# Mutations at the interface of a nanobody and a metal-dependent transcriptional regulator

The site on this metal-dependent transcriptional regulator from a Tissierellia bacterium poses a mixed chemical problem. Its helices display acidic, basic and amide side chains beside hydrophobic ones, so a binder has to cover nonpolar surface without leaving buried polar groups unpaired. The binder here is a nanobody (VHH). All structures and mutational effects are computed, and none is measured experimentally.

Target sequence: MKLYESAEDYLETILMLSEELEQVRSVDVANKMSFSKASVSVAMKKLREQNLVEFDSDGGIHLLPKGREIAERVYQKHMAIARFLRQIGVDPVTATQEACKIEHDISEDTFLKLIAHSQAIEEMKNS

Starting nanobody: EVQLQESGGGLVQAGGSLRLSCAASGRPFSKLGAGWFRQAPGKEREFVAEIFRFGSIAYYADSVKGRFTISRDNAKNTVYLQMNSLKPEDTAVYYCAAVEDGSDSWDYWGQGTQVTVSS

Backbone model:
């Protein structure tokens, strides 16, 4: 299954919101991502058709197993890149924002090299 | 304050297995990233494994890939390192570590547990 970049962002956003809210709804996603209700509605329909999310009778959004796997992977990339940026001196707010942009635009090979470098930095700090 | 306590270390023959546990107090592990590091005598501390706070997905050092598995059980507030196919080179003190979202380095460290792998 191949996904567009924005689909991964929606899945990650649902995962993060589920940690903060007892029930995640389309309006919560729209507010979090600053997208229109119409755009979110189209995206949710596509995610349902791909069996990545489901809606309960109250309109709550739930990640299905494959959707959760994708969301967790994207979240891990986002956090790993943000940590690397902070390690090289980028302020925390900028690091978080730019990590999201970076993760969409780099190859997997480049990402793995960032991880290896971040781990090497941490190994040197804890002497 | 977050406090981490490792357990499960010991002496094991090469090819054997051990499971390390790391229990947290003061803050739920569900709110923290978790990892394992190790330090052999005379060597620098090295990364072993990391699992993010949401994660069933982990990153591993190349030297342990396929042999070690990091996991978490948030109901028990515990993180595990399953170590299989152990080698003498795995002999080290193993440290549990935890990190807050947004931190640039690991915030909390356990006191370590010794793993010794005999030939």
């Amino acid at each position: 299954m191949k996904l567009y970049e924005s689909a991964e962002d929606y899945l990650e956003t649902i995962l993060m919101l589920s940690e903060e809210l007892e029930q995640v709804r389309s309006v919560d996603v729209a507010n979090k991502m600053s997208f229109s209700k119409a755009s979110v509605s189209v995206a949710m329909k596509k995610l349902r058709e791909q069996n990545l999310v489901e809606f309960d009778s109250d309109g709550g959004i739930h990640l299905l197993p494959k959707g959760r796997e994708i969301a967790e992977r994207v979240y891990q990339k986002h956090m790993a890149i943000a940590r690397f940026l902070r390690q090289i001196g980028v302020d925390p707010v900028t690091a978080t924002q730019e990590a999201c942009k970076i993760e969409h635009d780099i190859s997997e090979d480049t990402f793995l090299k960032l991880i290896a470098h971040s781990q090497a930095i941490e190994e040197m700090k804890n002497s | 304050e977050v406090q981490l306590q490792e357990s499960g270390g010991g002496l094991v023959q090469a090819g054997g297995s051990l499971r390390l546990s790391c229990a947290a107090s003061g803050r739920p592990f569900s709110k923290l990233g978790a990892g394992w590091f190790r330090q052999a005598p005379g060597k620098e501390r090295e990364f072993v494994a990391e699992i993010f706070r949401f994660g069933s997905i982990a990153y591993y050092a190349d030297s342990v890939k396929g042999r070690f598995t990091i996991s978490r059980d948030n109901a028990k507030n515990t993180v595990y390192l399953q170590m299989n196919s152990l080698k003498p080179e795995d002999t080290a003190v193993y440290y549990c570590a935890a990190v807050e979202d947004g931190s640039d380095s690991w915030d909390y460290w356990g006191q370590g547990t010794q793993v010794t792998v005999s030939s």

Numbering is sequential along each chain and follows no antibody scheme. Residues belong to the nanobody unless marked as the target's. Each mutant is built on and compared with the reference, the best design up to that point.

## V99M + S105G

In CDR3, V99 only grazes target R83, and S105 lies at the edge of contact with target E122 and K125. The pair is predicted to be advantageous and becomes the reference. M99 now rests against target R83, while G105 stays marginal. Elsewhere, D104 gains a salt bridge to target R86 and R53 a hydrogen bond to target Y75, though F37 leaves target E122. Methionine's longer reach may help, but neither mutation is tested alone.

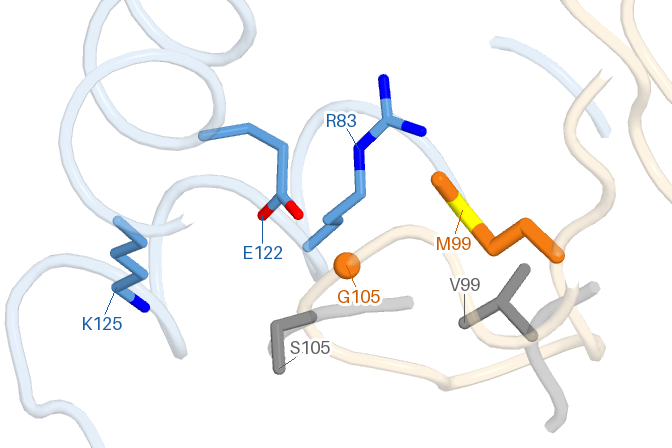
V99M + S105G near target R83, E122 and K125, with old side chains gray, new ones orange and target residues blue. Dashes in these pictures mark polar contacts in a single prediction; only those that persist from model to model count as bonds in the text.

## G102R + S103V

Both CDR3 residues form backbone hydrogen bonds with target R86. Computed binding goes down sharply, and no reliable complex emerges. An arginine at 102 might repel target R86, or a branched valine at 103 might distort the loop.

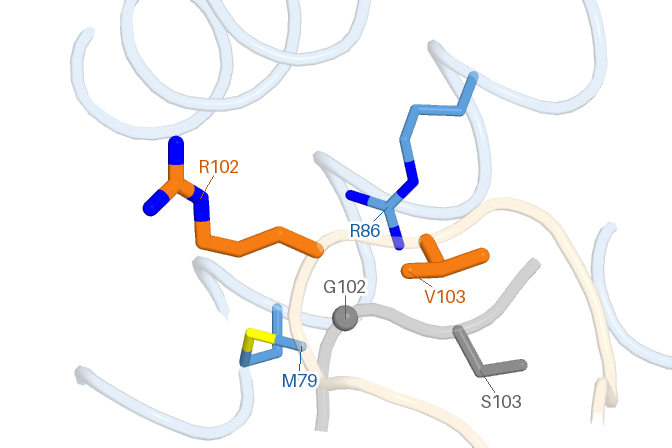
G102R + S103V with target M79 and R86.

## F52W + R53K

In CDR2, F52 lies against target Q76 and A80, while R53 forms a salt bridge with target E19 and a hydrogen bond with target Y75. This mutant is predicted to bind more weakly. Its placement is uncertain, but the indole may be too large, or lysine may keep the charge without reproducing arginine's hydrogen bonding.

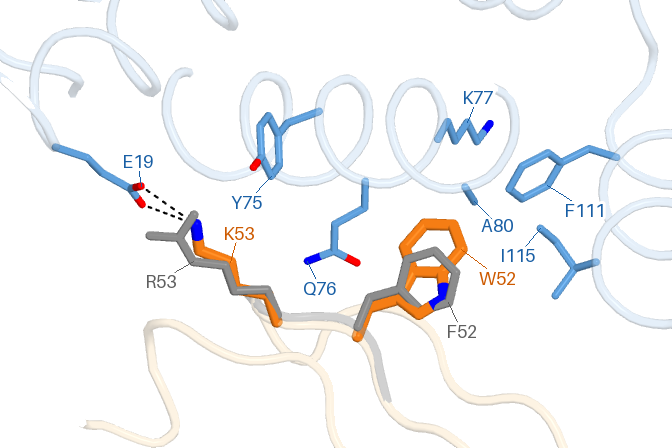
F52W + R53K with target residues including E19, Y75, Q76 and A80.

## E50D

E50 in CDR2 pairs with the charge of target R83 and hydrogen-bonds to target Q119. Shortening it is predicted to be severely damaging, and the binding mode becomes undefined. Because aspartate keeps the charge with one methylene fewer, the carboxylate's reach probably matters.

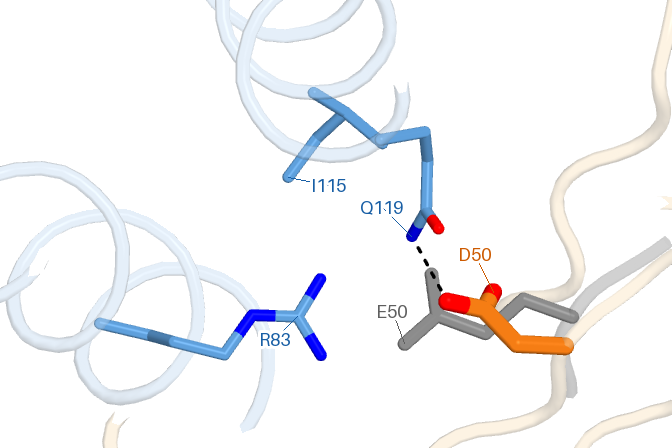
E50D with target R83, I115 and Q119.

## K31L + F52A

K31 in CDR1 makes a salt bridge with target E19, and F52 contacts target Q76 and A80. The predicted effect is strongly negative, with no dependable model of the complex. Leucine removes a charge and alanine removes an aromatic ring, so either loss could be responsible.

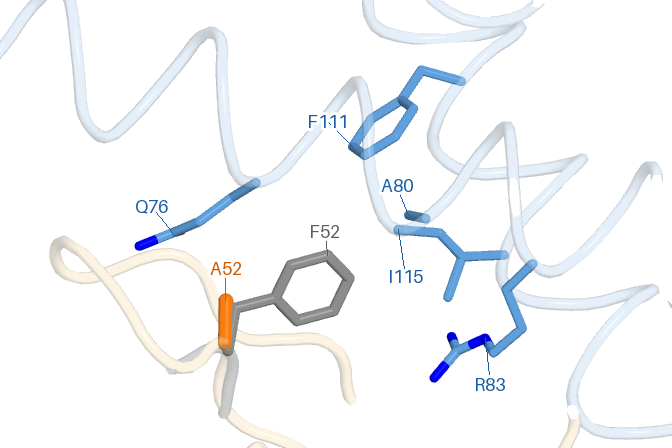
F52A laid onto the earlier design's pose, near target Q76, A80 and I115.

## S103M

S103 engages target R86 through a backbone hydrogen bond. Methionine here is predicted to weaken binding greatly, and the nanobody cannot be placed with confidence. A long side chain may crowd this part of CDR3 and displace its backbone.

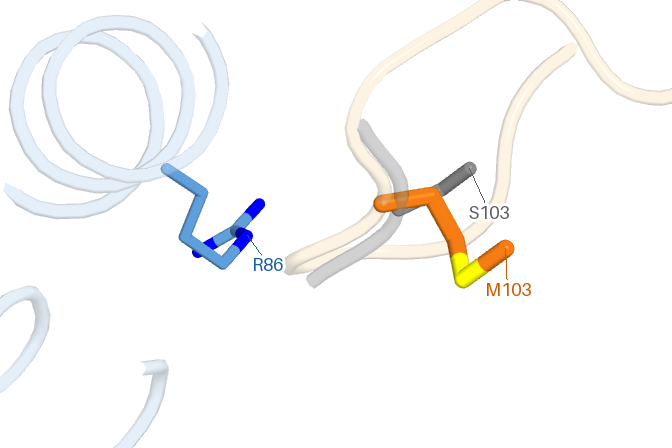
S103M laid onto the earlier design's pose, beside target R86.

## A58T

A58 in CDR2 has no consistent contact with the target. Computed binding goes up, and the mutation is carried forward. T58 makes no steady contact either, but R53, F54 and G55 gain backbone hydrogen bonds to target Q76 as I57 loses its own. E44 also loses contact with target S127. The effect appears indirect, perhaps because the branched threonine adjusts how the loop sits.

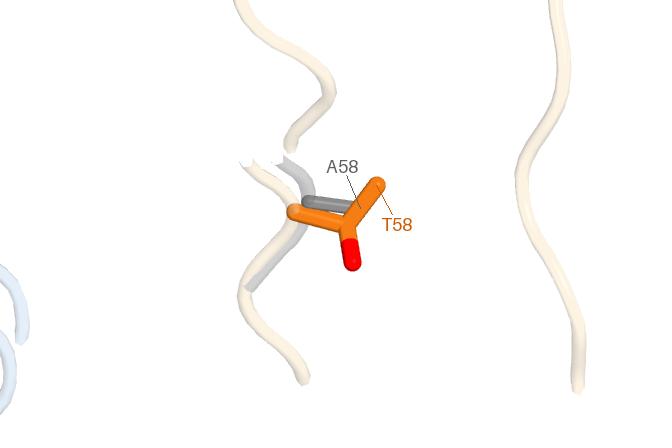
A58T, with no target residue close enough to be drawn.

## S103A + W106F

In CDR3, S103 has its backbone bond to target R86, and W106 leans on target E122. The mutant is predicted to bind much more tightly and becomes the reference. A103 keeps the bond, while F106 retains the packing and adds a backbone hydrogen bond to target E122. Framework F37 returns to that glutamate, and R53 loses its bond to target Q76. Smaller side chains may allow closer seating, although their contributions cannot be separated.

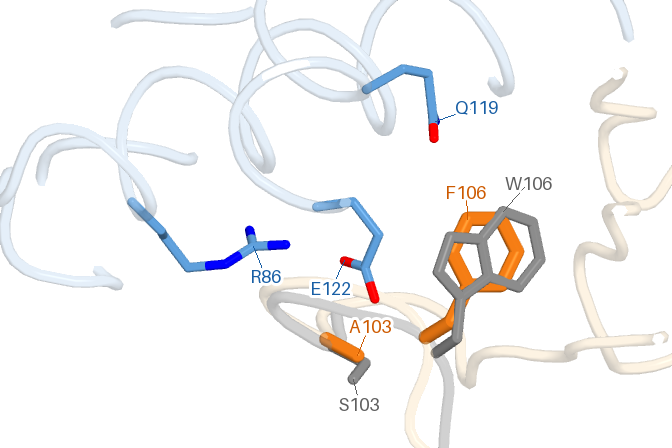
S103A + W106F with target R86, Q119 and E122.

## G102T + F106Y

G102 has a backbone bond to target R86, and F106 both touches and bonds to target E122. The mutations are predicted to be tolerated, with no clear gain, so the reference stands. Those contacts persist, Y106 adds a hydrogen bond to target Q119, and R45 meets target N126. Glycine thus seems dispensable at 102, and the new hydrogen bond may only repay the cost of removing water from the hydroxyl.

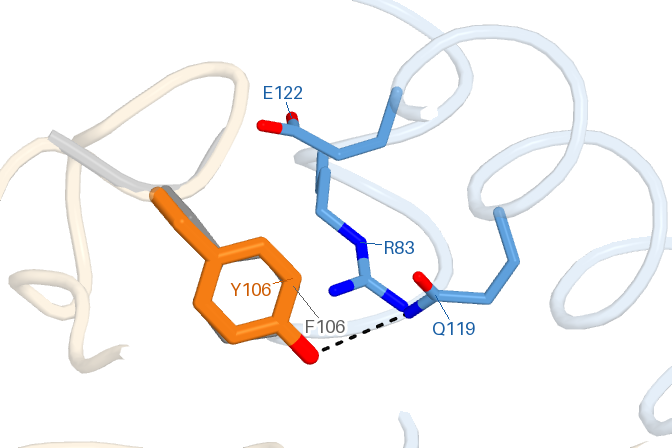
F106Y with target R83, Q119 and E122.

## F54W + Y59M

In CDR2, F54 sits among target L15, E72, Y75 and Q76, with a backbone bond to the last, while Y59 covers target I115 and A116. Computed binding goes down steeply. W54 reaches target E19 but leaves target Q76, and M59 trades target A116 for target L112. G55 and S56 lose their bonds to target Q76, and F52 loses contact with target I115. Either mutation may have shifted CDR2 out of register.

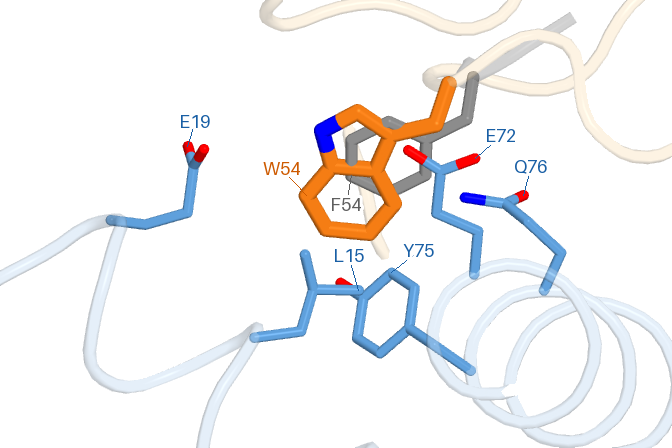
F54W with target L15, E19, E72, Y75 and Q76.

## S56F + F106Y

S56 in CDR2 hydrogen-bonds to target Q76, and F106 engages target E122. The predicted effect is negative. F56 spreads over target E69, E72, R73 and Q76 without serine's hydrogen bond, and Y106 lacks the backbone bond to target E122. Y59 gains contact with target Q119, while F52 loses target I115. Since Y106 appears in a tolerated mutant, a nonpolar ring on this polar patch is the likelier cause, though it is not isolated.

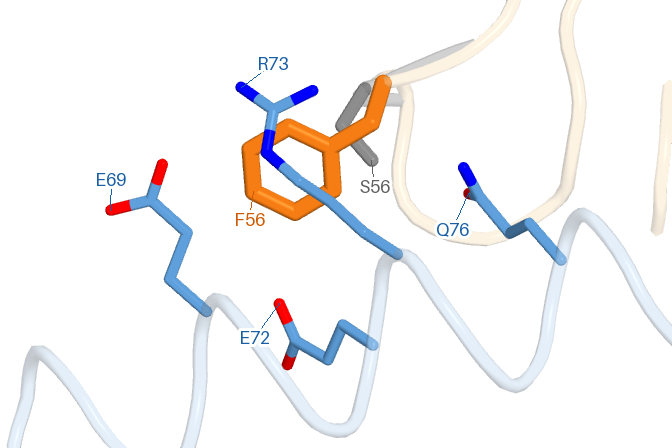
S56F with target E69, E72, R73 and Q76.

## I57L + M99L

I57 in CDR2 contacts target R73, Q76, K77 and F111, and M99 lies along target R83. Computed binding is essentially unchanged, and the reference is retained. L57 keeps only target Q76 and F111, while L99 scarcely reaches target R83. The lost packing may therefore contribute little.

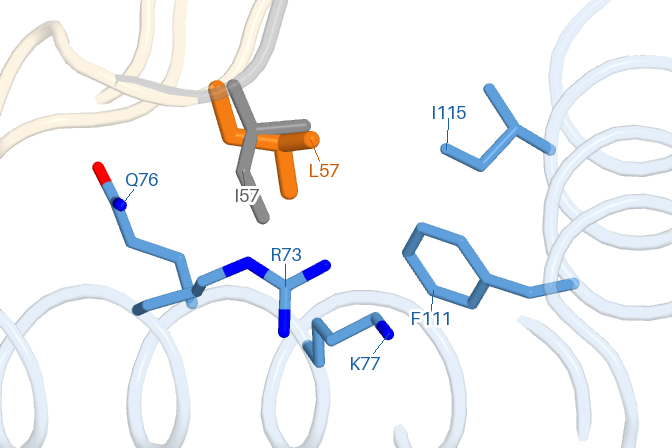
I57L with target R73, Q76, K77, F111 and I115.

## F52H + D104M

F52 nestles against target Q76, A80 and I115. D104 in CDR3 has a salt bridge to target R86 and a backbone bond to target Q87. Together the mutations are predicted to be highly damaging, leaving no trustworthy arrangement of the chains. Histidine brings polarity to a largely nonpolar contact and methionine removes a charge pair, both plausible causes.

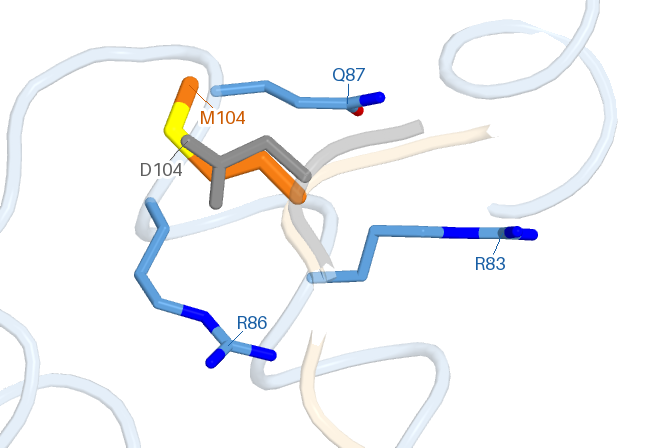
D104M with target R83, R86 and Q87.

## Y59K

The ring of Y59 covers target I115 and A116. With lysine there, the nanobody is predicted to bind far more weakly, and its position is unresolved. A flexible, charged side chain probably suits this hydrophobic patch poorly.

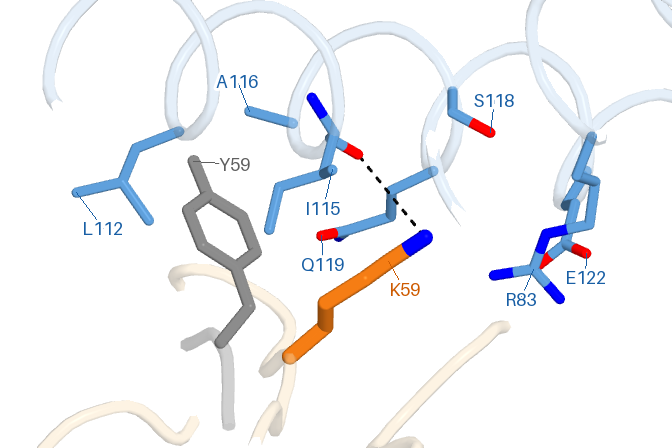
Y59K with target residues including L112, I115, A116 and Q119.

## R53P + F54H

R53 pairs with target E19, and F54 contacts target L15, E72, Y75 and Q76. The predicted effect is large and negative, and the model offers no firm contacts to inspect. Proline removes the charge and constrains the backbone, while histidine is less hydrophobic than phenylalanine. Either could unsettle CDR2.

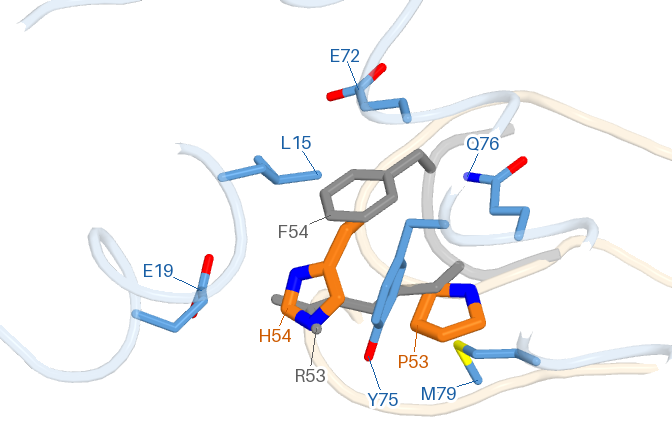
R53P + F54H with target residues including L15, E19, Y75 and Q76.

## Y59F + A103P

Y59 rests on target I115 and A116, and A103 has a backbone bond to target R86. This pair is predicted to weaken binding substantially. F59 now meets target F111, L112 and I115, and P103 touches target A82 and R86. Positions 102 and 103 both lose their bonds to target R86, I57 leaves target F111, and M99 leaves target R83. New contacts with target E123 and K125 do not compensate. Proline may reshape CDR3, but the missing tyrosine hydroxyl could also matter.

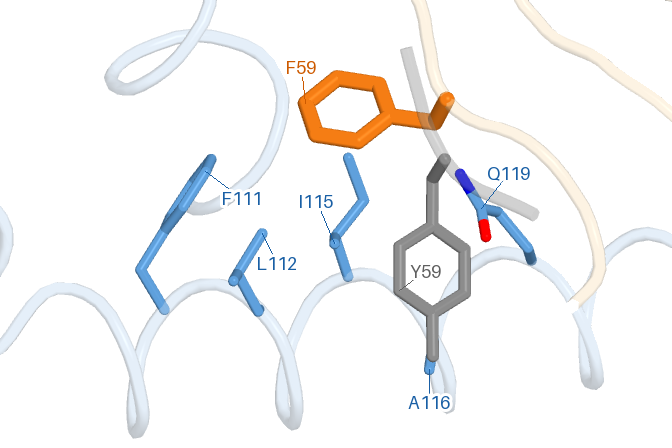
Y59F with target F111, L112, I115, A116 and Q119.

## G55Y

G55 in CDR2 forms a backbone hydrogen bond with target Q76. Tyrosine is predicted to be very damaging, and no convincing complex results. The turn may need a conformation that favors glycine, or may lack room for a ring.

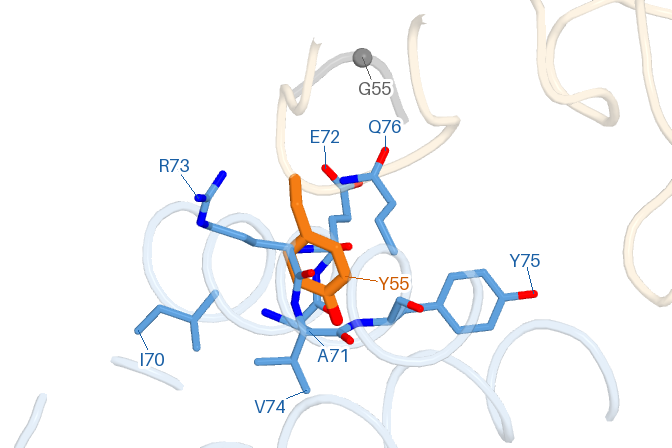
G55Y laid onto the earlier design's pose, near target E72, R73 and Q76.

## The final design: A58T + V99M + S103A + S105G + W106F

The best design is the reference established by S103A + W106F. It is predicted to bind much more tightly than the starting nanobody, and its interface is modelled with confidence.

Final sequence: EVQLQESGGGLVQAGGSLRLSCAASGRPFSKLGAGWFRQAPGKEREFVAEIFRFGSITYYADSVKGRFTISRDNAKNTVYLQMNSLKPEDTAVYYCAAMEDGADGFDYWGQGTQVTVSS

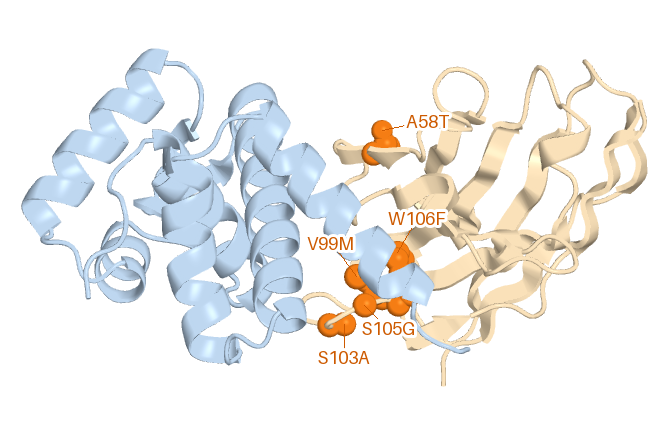
The whole final complex, with the target pale blue, the nanobody pale orange and side chains that differ from the start as orange spheres.

The predictions favor a CDR2 that combines aromatic packing with well-placed polar groups. F52, F54 and Y59 cover the surfaces around target A80, L15 and I115, while F54, G55 and S56 hydrogen-bond to target Q76. Threonine at 58 appears to support this arrangement indirectly. Charges are matched by E50, at full glutamate length, against target R83, by R53 against target E19, and by D104 against target R86.

In CDR3, they favor backbone bonds from 102 and 103 to target R86, a small residue at 103, and phenylalanine at 106 against target E122. There is some latitude for leucine at 57 and 99, and for threonine at 102 with tyrosine at 106. Single mutants argue against a shorter acid at 50, bulk at 55 or 103, and lysine at 59. Less directly, double mutants argue against replacing F52 or F54, placing a ring at 56, or introducing proline at 53 or 103.